# Designing an antibody Fv against a cyclic nucleotide-binding domain

The target, a cyclic nucleotide-binding domain-containing protein from Chloroflexota: MTGNTLEELLRANPWFSALDEAQFDAMLAISSEASWPAGTIIFREGEPNKNVYLICEGHVALDIAVPMRGRVTILTLSDGDVFGWSAVLPVINIRTASARAIEDTQAIAFDGVGMQEACERNHELGFNVFRRLTNVVAARLAATRMQLLDMYATGSEGDD

The starting antibody Fv: VH: QVQLQESGPGLVKPSETLSLTCSVSGASILHYSWIWIRQPAGKGLEWIGRFWYLSKNKYNPSLRSRVTMSVDTSKNQFSLKLTSVTAADTAVYYCARANNEFDGGHPLDYWGQGTLVTVSS VL: DIQMTQSPATLSASVGDRVSITCRASQSIDKNLAWYQQKPGKAPKLLIYKAFFLQSGVPSRFSGSGSGSEFTLTISSLQPDDFAIYYCQQDYGSPWTFGQGTKVEIK

The site spans the target's N-terminal region around L9 and A12, strands and loops including I55–H59 and L75–V82, and a helical stretch from R132 to M146. Binder residues are marked HC (heavy chain) or LC (light chain), and unmarked residues belong to the target. Numbering runs sequentially along each chain.

All structures and outcomes here come from computation, not from laboratory measurement. Each design modifies the best one so far, the incumbent, and is compared with it.

## 1. LC Y92S

What does LC Y92S, in CDR-L3, do?

The modelled interface deteriorates. The tyrosine packs against H59 and T76, and its backbone hydrogen-bonds to H59. The serine variant has no reliable pose, but so small a side chain probably cannot replace that packing.

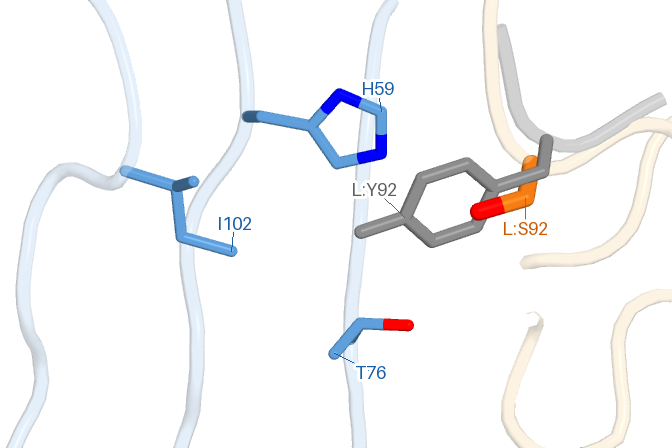
LC Y92S beside H59, T76 and I102, with the old side chain gray, the new one orange and target residues blue. Each close-up shows one of several predicted models, with close polar atoms joined by dashes; only those that persist from model to model count as bonds in the text.

## 2. HC W52R/Y53P

How does CDR-H2 respond to HC W52R/Y53P?

The modelled interface holds about level, so the incumbent stays. Arginine keeps the tryptophan's packing on D79 but loses C56 and G80. Proline only grazes A12, where tyrosine lay against E8 and A12, and HC S55 loses its hydrogen bond to E57. New contacts may compensate: HC L54 reaches N4 and E8, and LC K31 meets Q147.

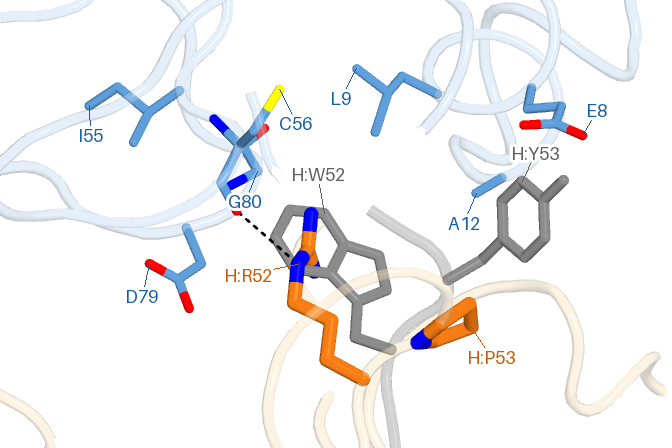
HC W52R/Y53P with E8, A12, C56, D79 and G80.

## 3. LC F52L

What follows from LC F52L in CDR-L2?

This change makes the modelled interface deteriorate. Phenylalanine rests on A142, A143 and M146, a nonpolar helix surface. Leucine is also hydrophobic but yields no dependable pose, suggesting that a broad, flat ring covers this patch better.

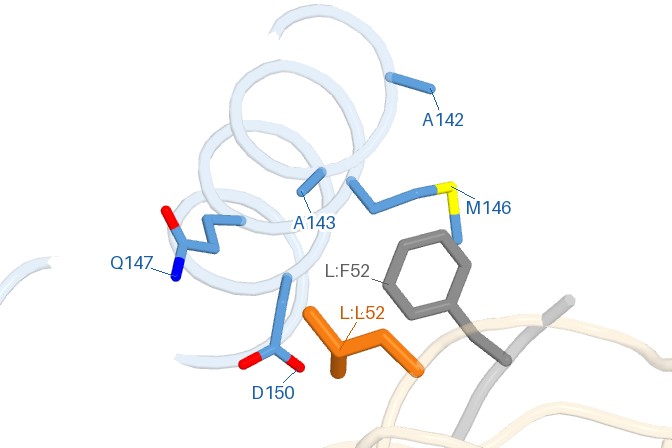
LC F52L near A142, A143 and M146.

## 4. HC R50Y and LC Y92L

What happens when HC R50Y, in CDR-H2, accompanies LC Y92L?

The modelled interface is essentially unchanged, and neither change is kept. HC Y50 replaces the arginine's salt bridge to D79 with a hydrogen bond. LC L92 preserves the packing on H59 and T76 and the backbone bond to H59, so bulk may matter more there than aromaticity.

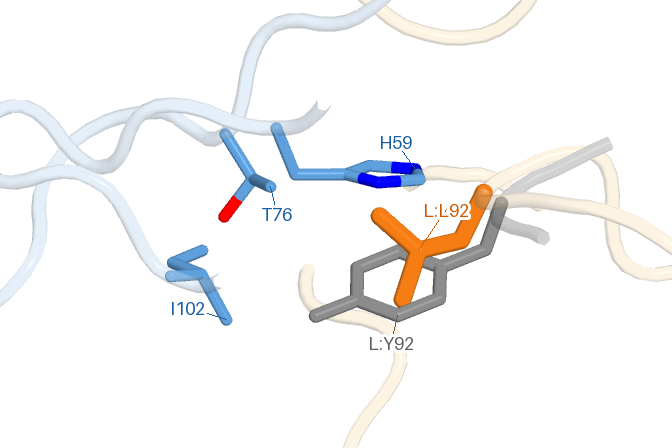
LC Y92L with H59, T76 and I102.

## 5. HC R50F

How does HC R50F fare?

The modelled interface deteriorates sharply. No trustworthy pose emerges, but phenylalanine has neither arginine's charge nor tyrosine's hydroxyl. Read alongside design 4, this suggests that D79 needs a polar partner here.

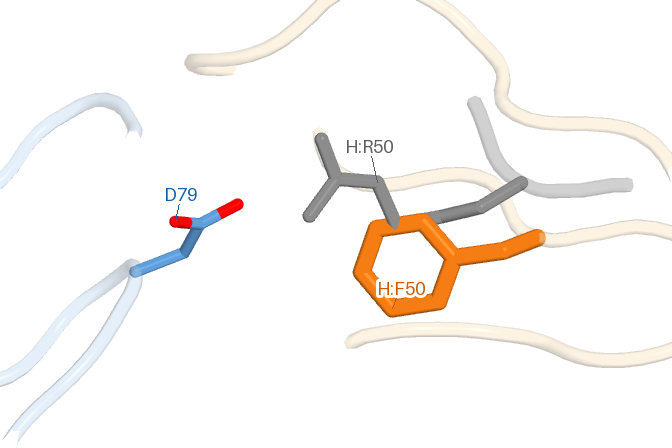
HC R50F next to D79.

## 6. HC L54N/H106N

What comes of HC L54N/H106N, in CDR-H2 and CDR-H3?

A large deterioration of the modelled interface follows, with no settled pose. The leucine packs on L9, while the histidine lies against D79 and hydrogen-bonds to its backbone. Small, polar asparagine could weaken either contact, and the two effects cannot be separated.

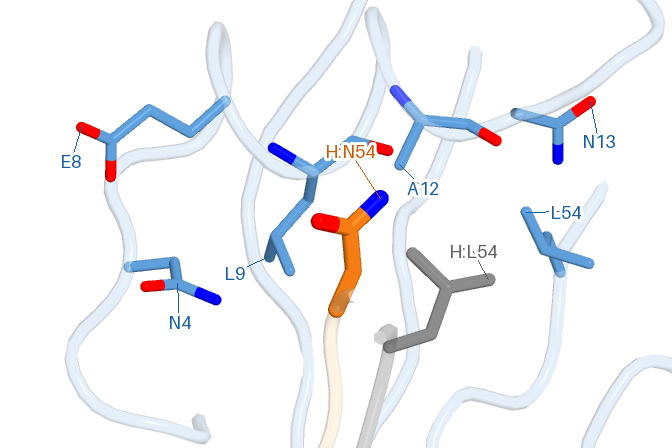
HC L54N, laid onto the earlier pose, near E8, L9 and A12.

## 7. HC L54H and LC Y92G

How does HC L54H work together with LC Y92G?

The modelled interface deteriorates greatly, and the binder's placement is uncertain. Histidine brings polarity to the L9 contact, while glycine removes the side chain that covers H59 and T76. The latter echoes design 1, though either change could be responsible.

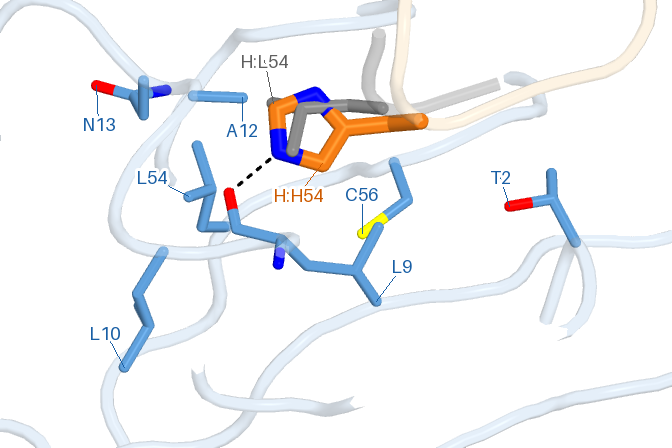
HC L54H among L9, L10, A12 and N13.

## 8. HC L30F and LC F52R

What is the effect of HC L30F, in CDR-H1, with LC F52R?

Together they make the modelled interface deteriorate severely. HC L30 only brushes A12, whereas LC F52 covers A142, A143 and M146. Putting a charge on that nonpolar patch is a plausible cause, but without a reliable pose or separate changes this remains a guess.

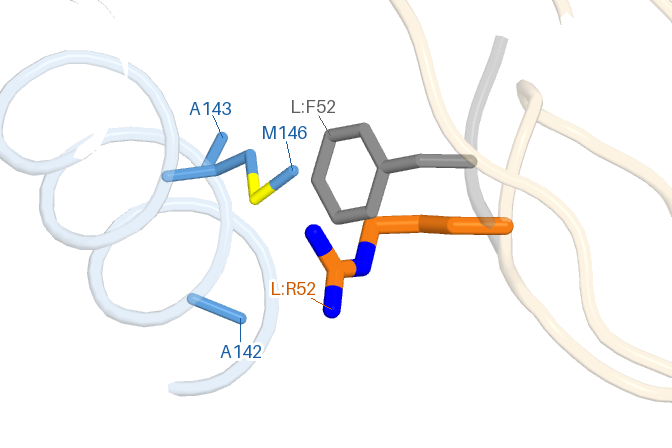
LC F52R facing A142, A143 and M146.

## 9. LC D30N

Where does LC D30N, in CDR-L1, lead?

The modelled interface improves, and this design becomes the incumbent. Aspartate hydrogen-bonds to the side chain and backbone of T76, while asparagine merely skims T73–T76. Elsewhere, HC H31 loses its hydrogen bond to S17, and HC D103 no longer sits close to the like-charged D81. Shedding negative charge may suit this acidic target, but the contacts do not clearly explain the gain.

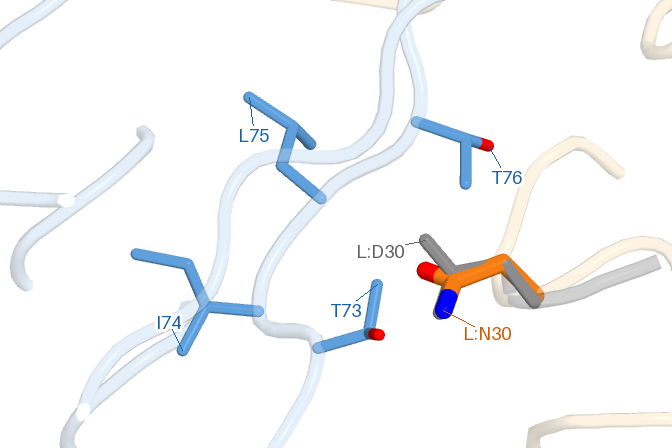
LC D30N along T73, I74, L75 and T76.

## 10. HC G104V

What does HC G104V do in CDR-H3?

The modelled interface deteriorates steeply, leaving no credible pose. Glycine lies lightly against T76, L77 and D81. A branched side chain probably crowds this spot or disfavors the loop's backbone shape.

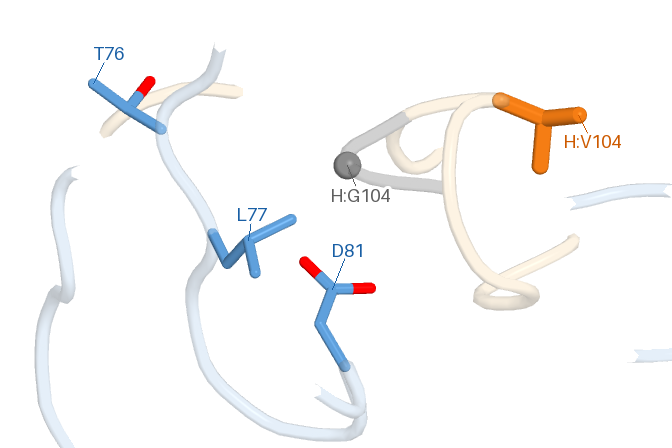
HC G104V, laid onto the earlier pose, by T76, L77 and D81.

## 11. HC L54E

How does the design respond to HC L54E?

Its modelled interface deteriorates markedly. Leucine packs on L9 and A12 in the incumbent. The variant cannot be placed reliably, but a carboxylate likely suits these nonpolar neighbors poorly.

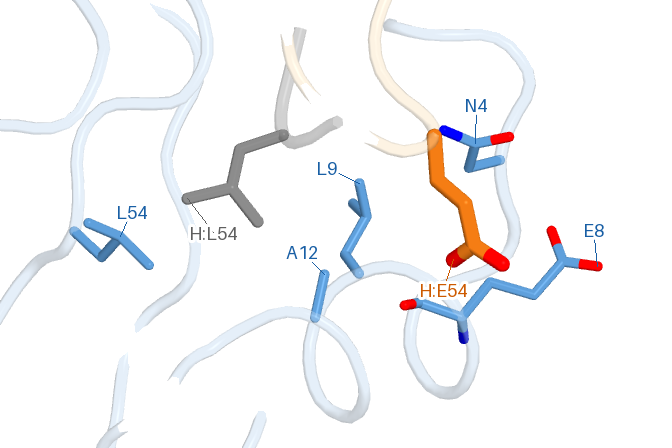
HC L54E, laid onto the earlier pose, near E8, L9 and A12.

## 12. LC F52Y

What results from LC F52Y?

The modelled interface stays much the same, as does the incumbent. Tyrosine keeps the packing on M146 but gives up A142, while LC N30 gains a hydrogen bond to the T73 backbone. This tolerance fits a preference for an aromatic ring.

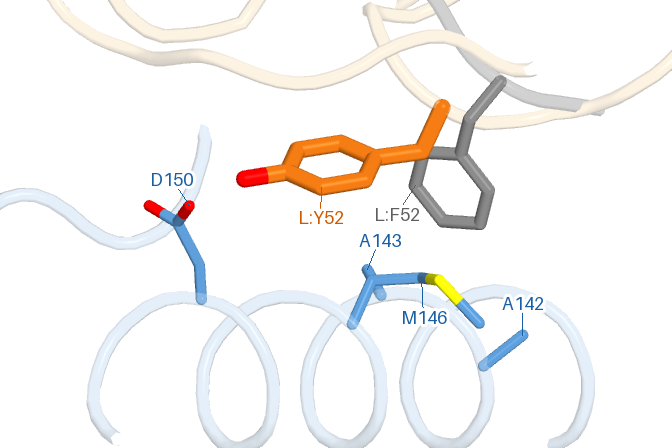
LC F52Y with A142, A143, M146 and D150.

## 13. HC G104Y

What happens with HC G104Y?

Deterioration of the modelled interface is severe, and no convincing pose is found. With both valine and tyrosine faring badly, the close approach to T76, L77 and D81 seems to depend on glycine's small size or flexibility.

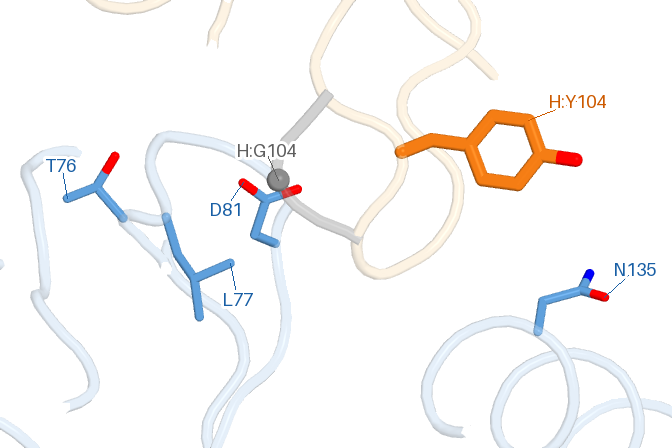
HC G104Y, laid onto the earlier pose, near T76, L77, D81 and N135.

## 14. HC Y53R and LC F53E

How do HC Y53R and LC F53E, in CDR-H2 and CDR-L2, perform together?

The modelled interface deteriorates heavily and the pose becomes unreliable. HC Y53 packs on E8 and A12, with a backbone hydrogen bond to N4, while LC F53 covers A139 and A142. Charged replacements may suit these alanine-bearing surfaces poorly, though neither is tested alone.

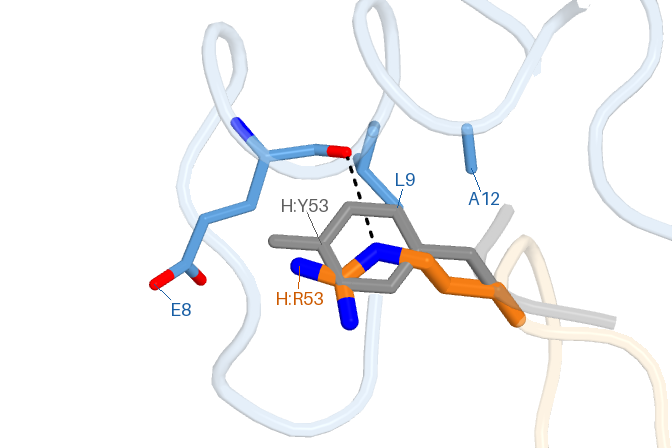
HC Y53R beside E8, L9 and A12.

## 15. HC S33F/H106K

What does HC S33F/H106K, in CDR-H1 and CDR-H3, bring?

The modelled interface improves, and both changes are carried forward. Serine has no steady contact, whereas phenylalanine packs on D79. Lysine replaces the histidine's hydrogen bond to D81 with a salt bridge and also hydrogen-bonds to S78. HC R50 and HC W52 add packing on D79 and I55, respectively, and HC Y53 bonds to N13. Fuller packing and complementary charge may both contribute.

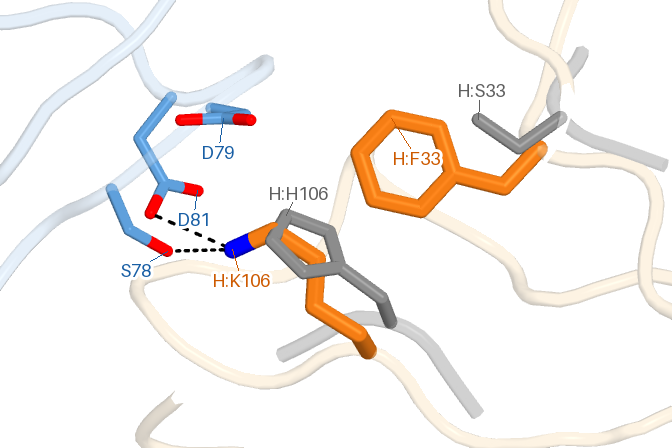
HC S33F/H106K around S78, D79 and D81.

## 16. HC L54Y/D103E

What is the outcome of HC L54Y/D103E?

The modelled interface improves, making this the incumbent. Leucine touches the target's L9 and L54; tyrosine packs on L9, N13 and I108 and hydrogen-bonds to the backbones of L9 and N13. Glutamate retains the aspartate's R140 salt bridge and V136 contact, trading packing on R140 for L75 and L77. HC L30 and HC H31 engage A12, and HC Y53 packs on N4, although the HC Y53–N13 and HC S55–C56 hydrogen bonds disappear. Longer reach may help at both positions, but the credit cannot be divided.

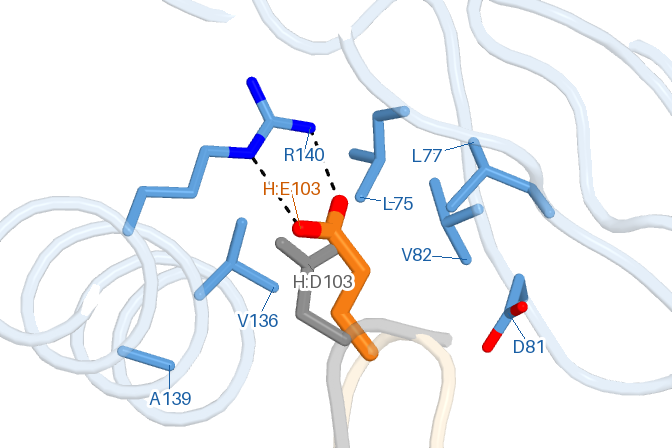
HC D103E with L75, L77, V136 and R140.

## The resulting design

Design 16 is the best overall: VH: QVQLQESGPGLVKPSETLSLTCSVSGASILHYFWIWIRQPAGKGLEWIGRFWYYSKNKYNPSLRSRVTMSVDTSKNQFSLKLTSVTAADTAVYYCARANNEFEGGKPLDYWGQGTLVTVSS VL: DIQMTQSPATLSASVGDRVSITCRASQSINKNLAWYQQKPGKAPKLLIYKAFFLQSGVPSRFSGSGSGSEFTLTISSLQPDDFAIYYCQQDYGSPWTFGQGTKVEIK

It carries HC S33F/L54Y/D103E/H106K and LC D30N. Its modelled interface is far better than the starting one and is predicted with confidence.

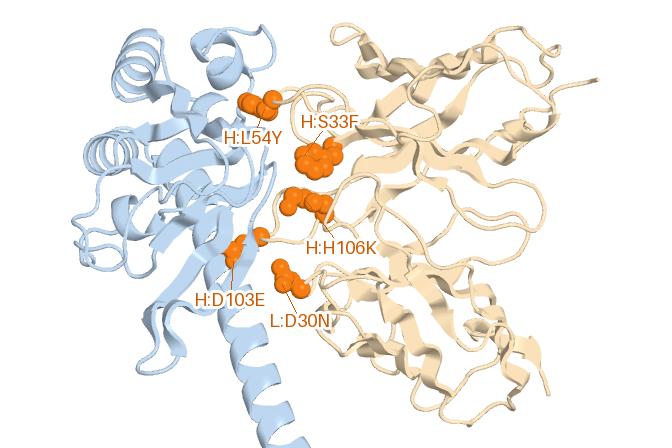
The final complex, target pale blue and binder pale orange, with side chains that differ from the start as orange spheres.

## What this target wants

Around the acidic D79 and D81, the predictions favor positive or hydrogen-bonding partners: HC R50 and HC K58 for D79, and HC K106 for D81. HC F33 and HC W52 supply aromatic packing, and HC G104 lets the backbone bond to D81. Nearby, HC E103 pairs with R140.

On the nonpolar patches they favor rings: HC Y54 against L9 and I108, LC F52 on A142, A143 and M146, and LC F53 on A139 and A142. Near H59 and T76, they favor a bulky residue at LC 92 and neutral asparagine over aspartate at LC 30.

The predictions argue against a side chain at HC 104, a purely nonpolar ring at HC 50, negative charge at HC 54, leucine at LC 52 and small residues at LC 92. Charges at LC 52, LC 53 and HC 53 are also suspect, though they appear only in paired changes.